Q: The target is high-potential iron-sulfur protein from Pseudomonadota.

Target sequence: MDSTPPPSTDSAVQDSSPAPSAESAAPAAPAKVSQASVQYQIQPKGEQKCGNCVNFIAESNTCKVVDGQISPEGWCTLWAQKA

Starting minibinder sequence: SARRLLKRILSLMFENMNDDEDSRSIFVAYMMLILKNPELEEVVLESMPEDIREEFLEAREITLNTPITQKNMKEFYKLYKPLYLKIAKHFFNN

Computed backbone of the complex, before any changes:
């Protein structure tokens, strides 16, 4: 008999819903730029971090200009000092 | 492509020209995205006529040498909004 038990073990990983990180923007917010396009990183850059950035929205851990969830300890190239 | 990304960023800058605090901050952030992305800068420089290109280069030097903060955000927005409007109009109308 020719069929090995599961010829498609890798397909189950793809169908089981990979981490869908974009659904956190359920309100139809205007399009923003991707985290990759601004070199978002989860760690700060020196004293610069999302938590002290003018564009950070602390109530939702989001950014006015970058898509997705944003860590207050993260950073991106668009960082601008809040006050 | 860099050209398509630039078109998208310029469109987003147009949507955020309402002259309120959030719109100014968003506008300036997209300006910085262009200035910190060499591929996008190259498209601007290749696409613009000489007068706009010279104005862009001058604005770029000032912007990259001046820390942008919440306190000077309004000044940057007012100073460079006309330039980026010219860039967008030229890019989309040509």
């Amino acid at each position: 008999m020719d069929s090995t038990p599961p010829p498609s073990t890798d397909s189950a990983v793809q169908d089981s819903s990979p981490a869908p990180s974009a659904e956190s923007a359920a309100p139809a917010a205007p399009a923003k730029v991707s985290q990759a396009s601004v070199q978002y990183q989860i760690q700060p850059k020196g004293e610069q971090k999302c938590g002290n950035c003018v564009n950070f929205i602390a109530e939702s851990n989001t950014c006015k200009v970058v898509d997705g969830q944003i860590s207050p300890e993260g950073w991106c190239t668009l960082w601008a000092q809040k006050a | 492509s860099a050209r398509r990304l630039l078109k998208r960023i310029l469109s987003l800058m147009f949507e955020n020209m309402n002259d309120d605090e959030d719109s100014r901050s968003i506008f300036v952030a997209y300006m910085m995205l262009i200035l910190k992305n060499p591929e996008l800068e190259e498209v601007v420089l290749e696409s613009m006529p000489e007068d706009i290109r010279e104005e862009f280069l001058e604005a770029r030097e000032i912007t990259l040498n001046t820390p942008i903060t919440q306190k000077n955000m309004k000044e940057f927005y007012k100073l460079y909004k006309p330039l980026y409007l010219k860039i967008a109009k030229h890019f989309f109308n040509n």

A: Every structure and binding outcome here comes from computation, not experiment.

Q: Is a design with the binder edits D22Q and T69H predicted to improve on the start?

A: No, it is a predicted step backward. D22, in the binder's second helix, forms a salt bridge with target K64, whereas neutral Q22 only grazes that lysine. At binder loop position 69, histidine rests against target Q81 just as threonine does. The lost charge pair is the likelier cause, though the two edits are not separated. The start remains the working design.

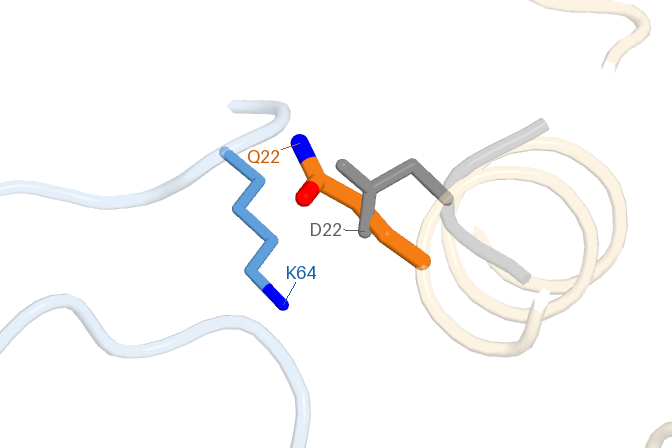
D22Q beside target K64, with the old side chain gray, the new one orange and target residues blue. Throughout, dashed lines are the polar contacts of just the one model drawn; some don't hold up in repeat predictions, and the text doesn't count them.

Q: Say the binder carries L12M. Gain, loss, or no real change in predicted binding?

A: No real change is predicted. L12, in the first helix, only brushes target A31 and V33. Methionine settles against A31, but binder R8 loses its hydrogen bond to the backbone of target K32, and binder Y30 loses contact with target V33. These shifts may cancel out, and the edit is not kept.

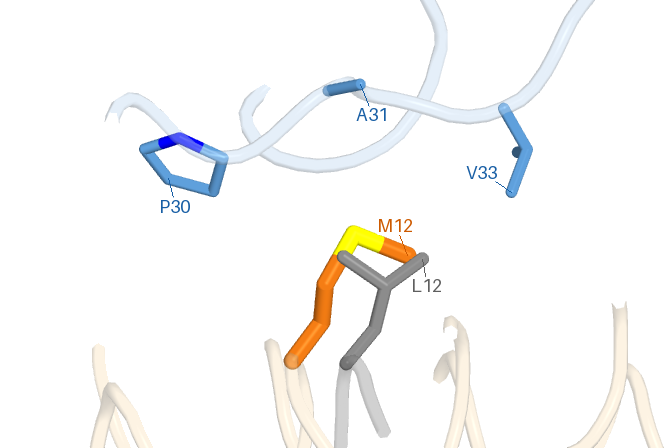
L12M with target P30, A31 and V33.

Q: Is it true that S25W would leave predicted binding unaffected?

A: No, predicted binding drops sharply. The small serine in the second helix hydrogen-bonds to target N55. With tryptophan, the binder cannot be placed reliably on the target, so its new contacts are unknown. Plausibly the large ring both removes the bond and finds no room. S25 stays.

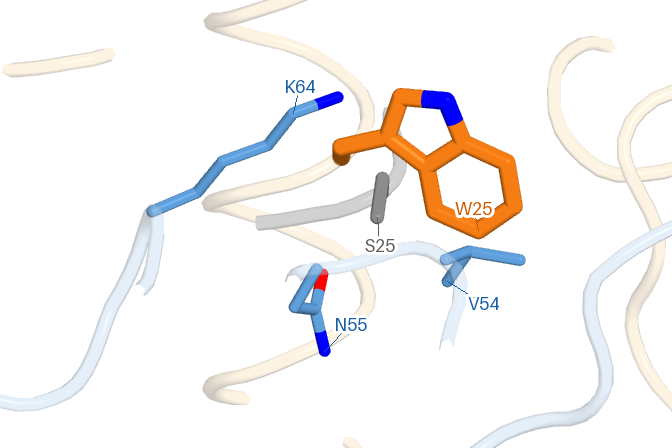
S25W with target V54, N55 and K64.

Q: Is modelled binding impaired by L33R?

A: Yes, it is predicted to be impaired. L33, in the second helix, lies against target V33 and L78. Arginine keeps L78, reaches target S37 and V38 and hydrogen-bonds to the S37 backbone, but gives up V33. Contacts also appear elsewhere, so the contacts alone do not explain the drop. Placing a charge among nonpolar side chains may cost more than they return. The edit is dropped.

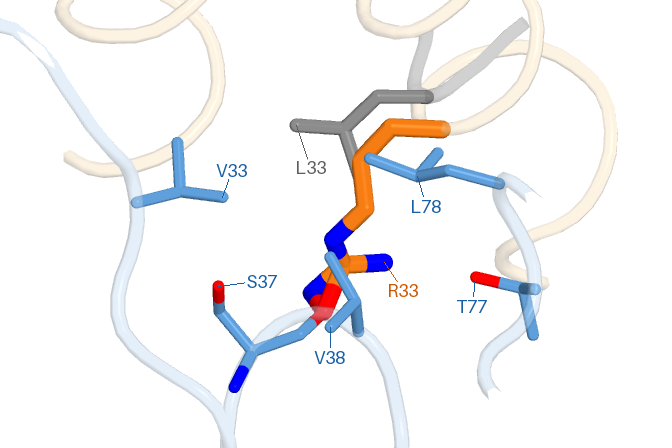
L33R with target V33, S37, V38, T77 and L78.

Q: Is N16Y predicted to be an improvement on the working design?

A: Yes, a predicted improvement. N16 sits in a binder loop with no lasting target contact, while tyrosine lies against target P30, and aromatic rings often pair well with proline. Other new contacts may contribute: binder M32 meets target L78, binder I68 meets target A80, and binder N37 hydrogen-bonds to the backbone of target S37. N16Y joins the working design.

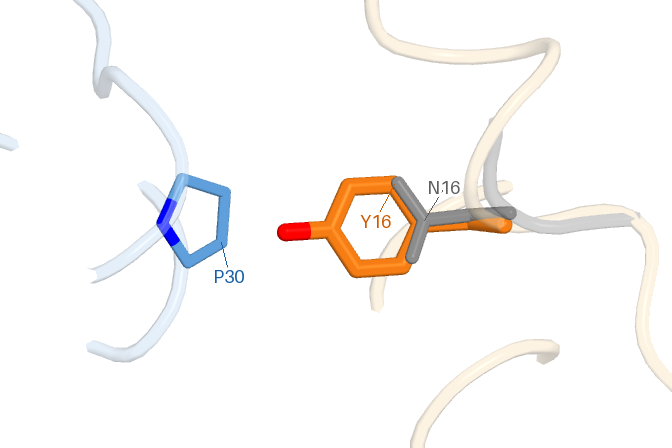
N16Y beside target P30, with the old binder laid onto the new pose.

Q: Suppose R4Y and D22W go in together. Is a gain, a loss or no real change expected?

A: A predicted loss. Position 4, in the first helix, has no stable hold on the target with either residue. W22 lies against target I57 and K64 but cannot form aspartate's salt bridge, and the recent contacts of binder M32, N37 and I68 disappear. Added bulk seems a poor substitute for the charge pair, although R4Y could share the blame. Neither edit is kept.

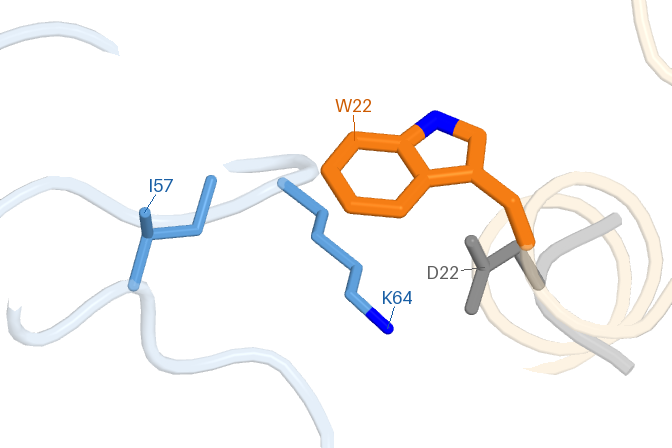
D22W with target I57 and K64.

Q: Would Y16S with K36I leave predicted binding unaffected?

A: No, predicted binding drops. Serine at 16 loses the ring's contact with target P30. In the second helix, isoleucine still touches target T77, but it has no amino group to replace lysine's hydrogen bond to that residue's backbone. The contacts of binder M32, N37 and I68 vanish here too. Either edit could be responsible, and the working design keeps Y16 and K36.

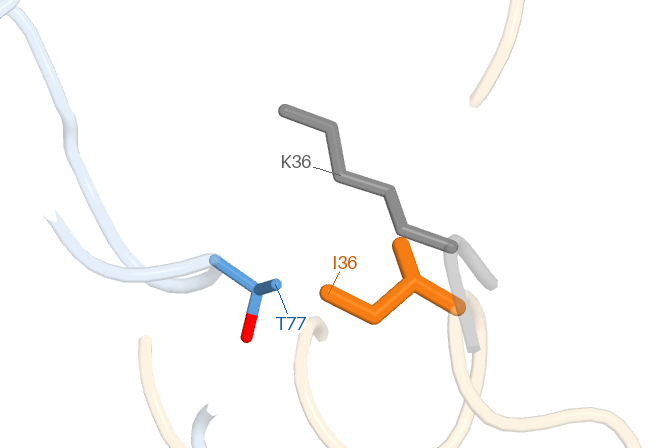
K36I beside target T77.

Q: Does E42D impair computed binding?

A: No, it is predicted to be preserved. Neither acid at this position in the third helix makes a lasting target contact, so shortening the side chain probably matters little to the interface. E42 stays.

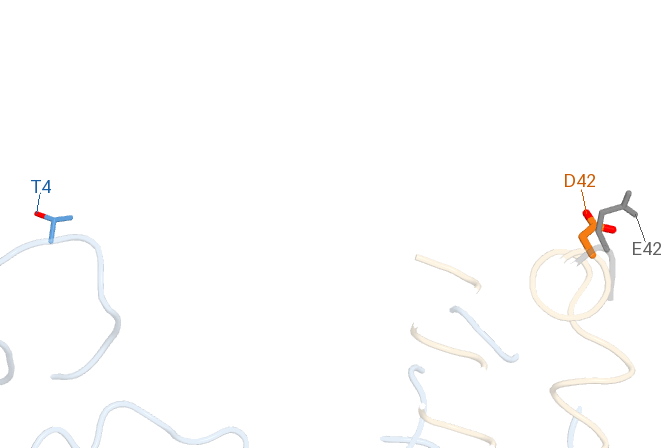
E42D with target T4.

Q: Is L33Y predicted to improve on the working design?

A: Yes, it is a predicted improvement. Tyrosine keeps leucine's contacts with target V33 and L78, extends to target S37 and V38, and hydrogen-bonds to S37, although binder N37 loses its bond to the S37 backbone. The contrast with arginine suggests that this patch rewards a longer reach when the side chain is uncharged and still covers V33. L33Y is carried forward alongside N16Y.

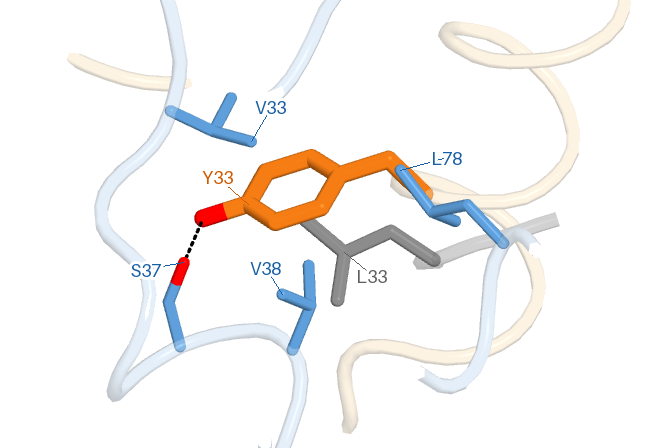
L33Y with target V33, S37, V38 and L78.

Q: Say F92M is introduced. Gain, loss, or no real change in predicted binding?

A: No real change is predicted. This position lies in the fifth helix, near the binder's end, and neither nonpolar side chain engages the target. The working design keeps F92.

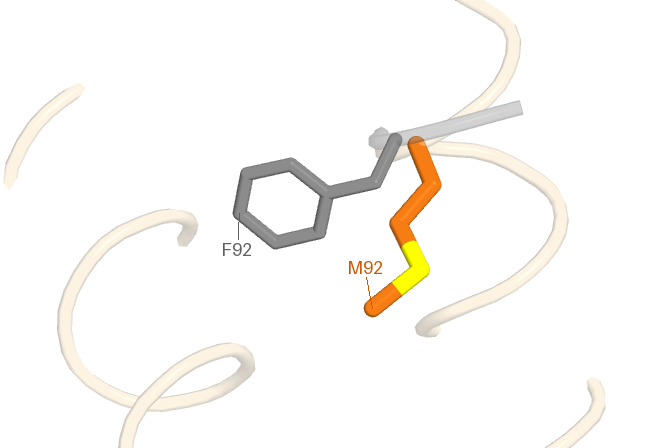
F92M, with no target residue close enough to be drawn.

Q: Is it true that K36A would make no difference to modelled binding?

A: No, modelled binding falls. Lysine hydrogen-bonds to the backbone of target T77, while the short alanine makes no lasting contact. This edit comes alone, so it supports the idea that the lysine's bond matters, and that fits the earlier design in which isoleucine touches T77 without bonding. K36 stays.

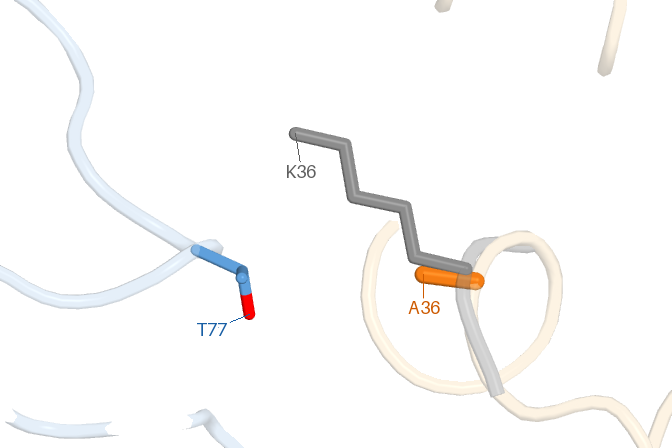
K36A beside target T77.

Q: Is predicted binding impaired by P67H together with T69S?

A: Not at all; it is predicted to be enhanced. In this binder loop, P67 has no stable target contact, whereas histidine lies against target W79 and hydrogen-bonds to target Q81. Serine at 69 keeps threonine's contact with Q81.

The rest of the interface shifts as well. Binder R8 and Y30 gain hydrogen bonds to the backbones of target K32 and V65, respectively, and binder D22 nestles against target K64. Meanwhile binder M32 leaves target L78, and binder I68 loses both its contact with target A80 and its backbone bond to Q81. Histidine's ring, able to pack and hydrogen-bond at once, is an appealing explanation, but neither edit is isolated. Both enter the working design.

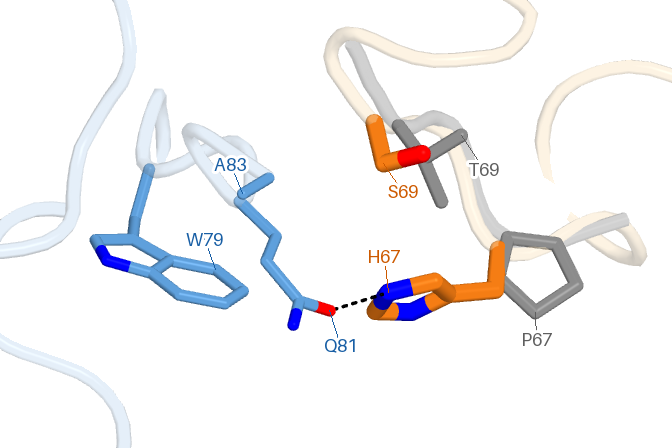
P67H and T69S with target W79, Q81 and A83, the old binder laid onto the new pose.

Q: Is a design with R8L and H90N predicted to be an improvement?

A: No, it is a large predicted step backward. R8, in the first helix, hydrogen-bonds to the backbone of target A31 and K32. Leucine's side chain cannot donate such bonds and makes no lasting contact. Position 90, in the fifth helix, does not engage the target before or after. That points toward R8L, though an effect of H90N cannot be excluded. Both are discarded.

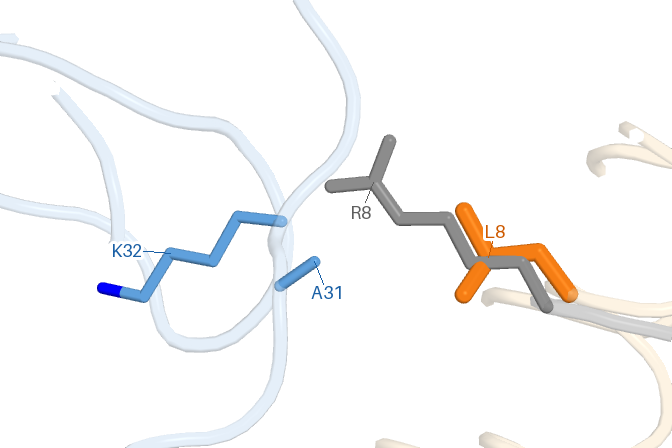
R8L with target A31 and K32.

Q: Suppose the edit is D22E. Is a gain, a loss or no real change expected?

A: A large predicted loss. Glutamate keeps the negative charge and still touches target K64, yet the salt bridge is gone. Binder M73 also loses target V54, while binder S25 gains contact with V54 and binder K36 with target T77. Glutamine, tryptophan and glutamate all lack the bridge, which suggests that it needs aspartate's length as well as its charge. D22 stays.

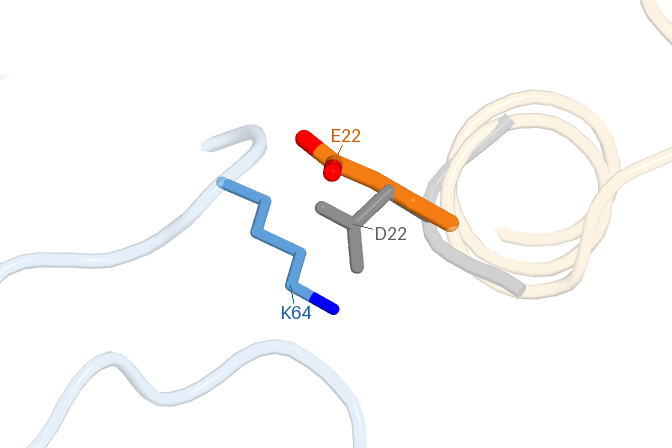
D22E beside target K64.

Q: Would L12W with Y30V leave predicted binding unaffected?

A: No, predicted binding drops steeply. Where leucine only skims the target, W12 lies against target P30, A31, K32 and V65. In the second helix, however, valine loses everything Y30 provides: contact with target V33 and V65 and a hydrogen bond to the V65 backbone. Binder R8 also loses its bond to K32 and binder D22 its close fit against target K64, though binder Q70 picks up target A83. Removing the tyrosine may be the main cost, but the tryptophan could also disturb its neighbours. Neither edit is kept.

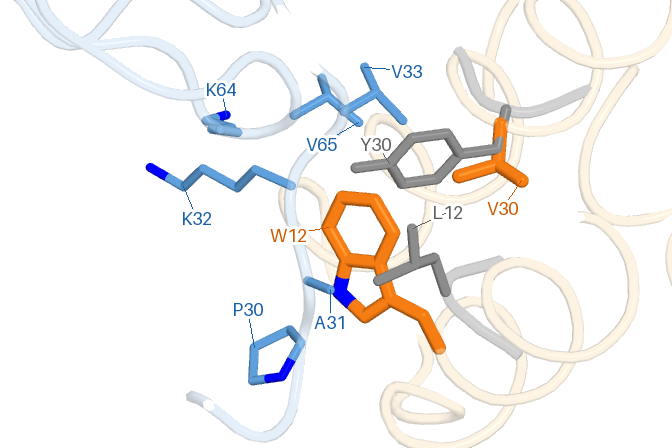
L12W and Y30V with target P30, A31, K32, V33, K64 and V65.

Q: Is computed binding impaired by E15K?

A: No, it is predicted to be preserved. E15, in a binder loop, only grazes target P30, and lysine makes no lasting contact. Binder Q70 gains contact with target A83 and a bond to its backbone, without evident benefit. Charge seems to matter little at this edge of the interface, and the edit is not adopted.

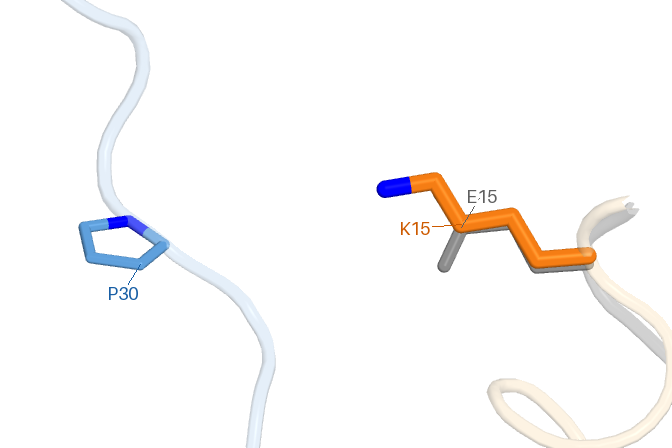
E15K beside target P30.

Q: Which design comes out best overall?

A: The working design with N16Y, L33Y, P67H and T69S. It is predicted to bind far better than the start, and its interface is modelled with confidence.

Final sequence: SARRLLKRILSLMFEYMNDDEDSRSIFVAYMMYILKNPELEEVVLESMPEDIREEFLEAREITLNTHISQKNMKEFYKLYKPLYLKIAKHFFNN

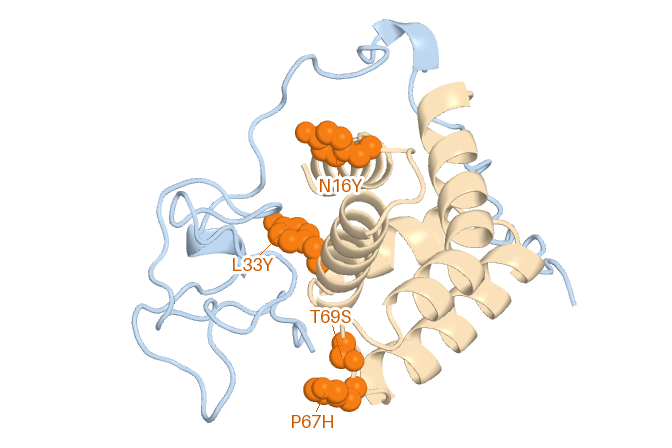
The whole final complex, with the target pale blue, the binder pale orange and the side chains that differ from the start as orange spheres.

Q: What does this target want from a binder?

A: The predictions favor a second helix that combines nonpolar packing with well-placed polar groups. Binder I26, A29 and Y30 cover target V65, with Y30 also reaching target V33. At binder position 33, tyrosine suits the patch formed by target V33, S37, V38 and L78. Around that core, the favored residues are aspartate at 22 for target K64, a small serine at 25 for target N55, and lysine at 36 for the backbone of target T77.

Outside that helix, they favor arginine at 8 for the backbone of target A31 and K32, and the pair H67 and S69 beside target W79 and Q81. Binder Q70 bonds backbone to backbone with Q81 and joins binder M73 against target V54, though neither is tested by an edit. Tyrosine at 16 helps when introduced, but its contact with target P30 is not a steady feature of the final interface.

The predictions argue against bulk at binder position 25, arginine at 33, and replacing D22 even with glutamate. They also disfavor designs that strip the hydrogen-bonding side chains from 8, 30 or 36, while lone swaps at 15, 42 and 92 offer little.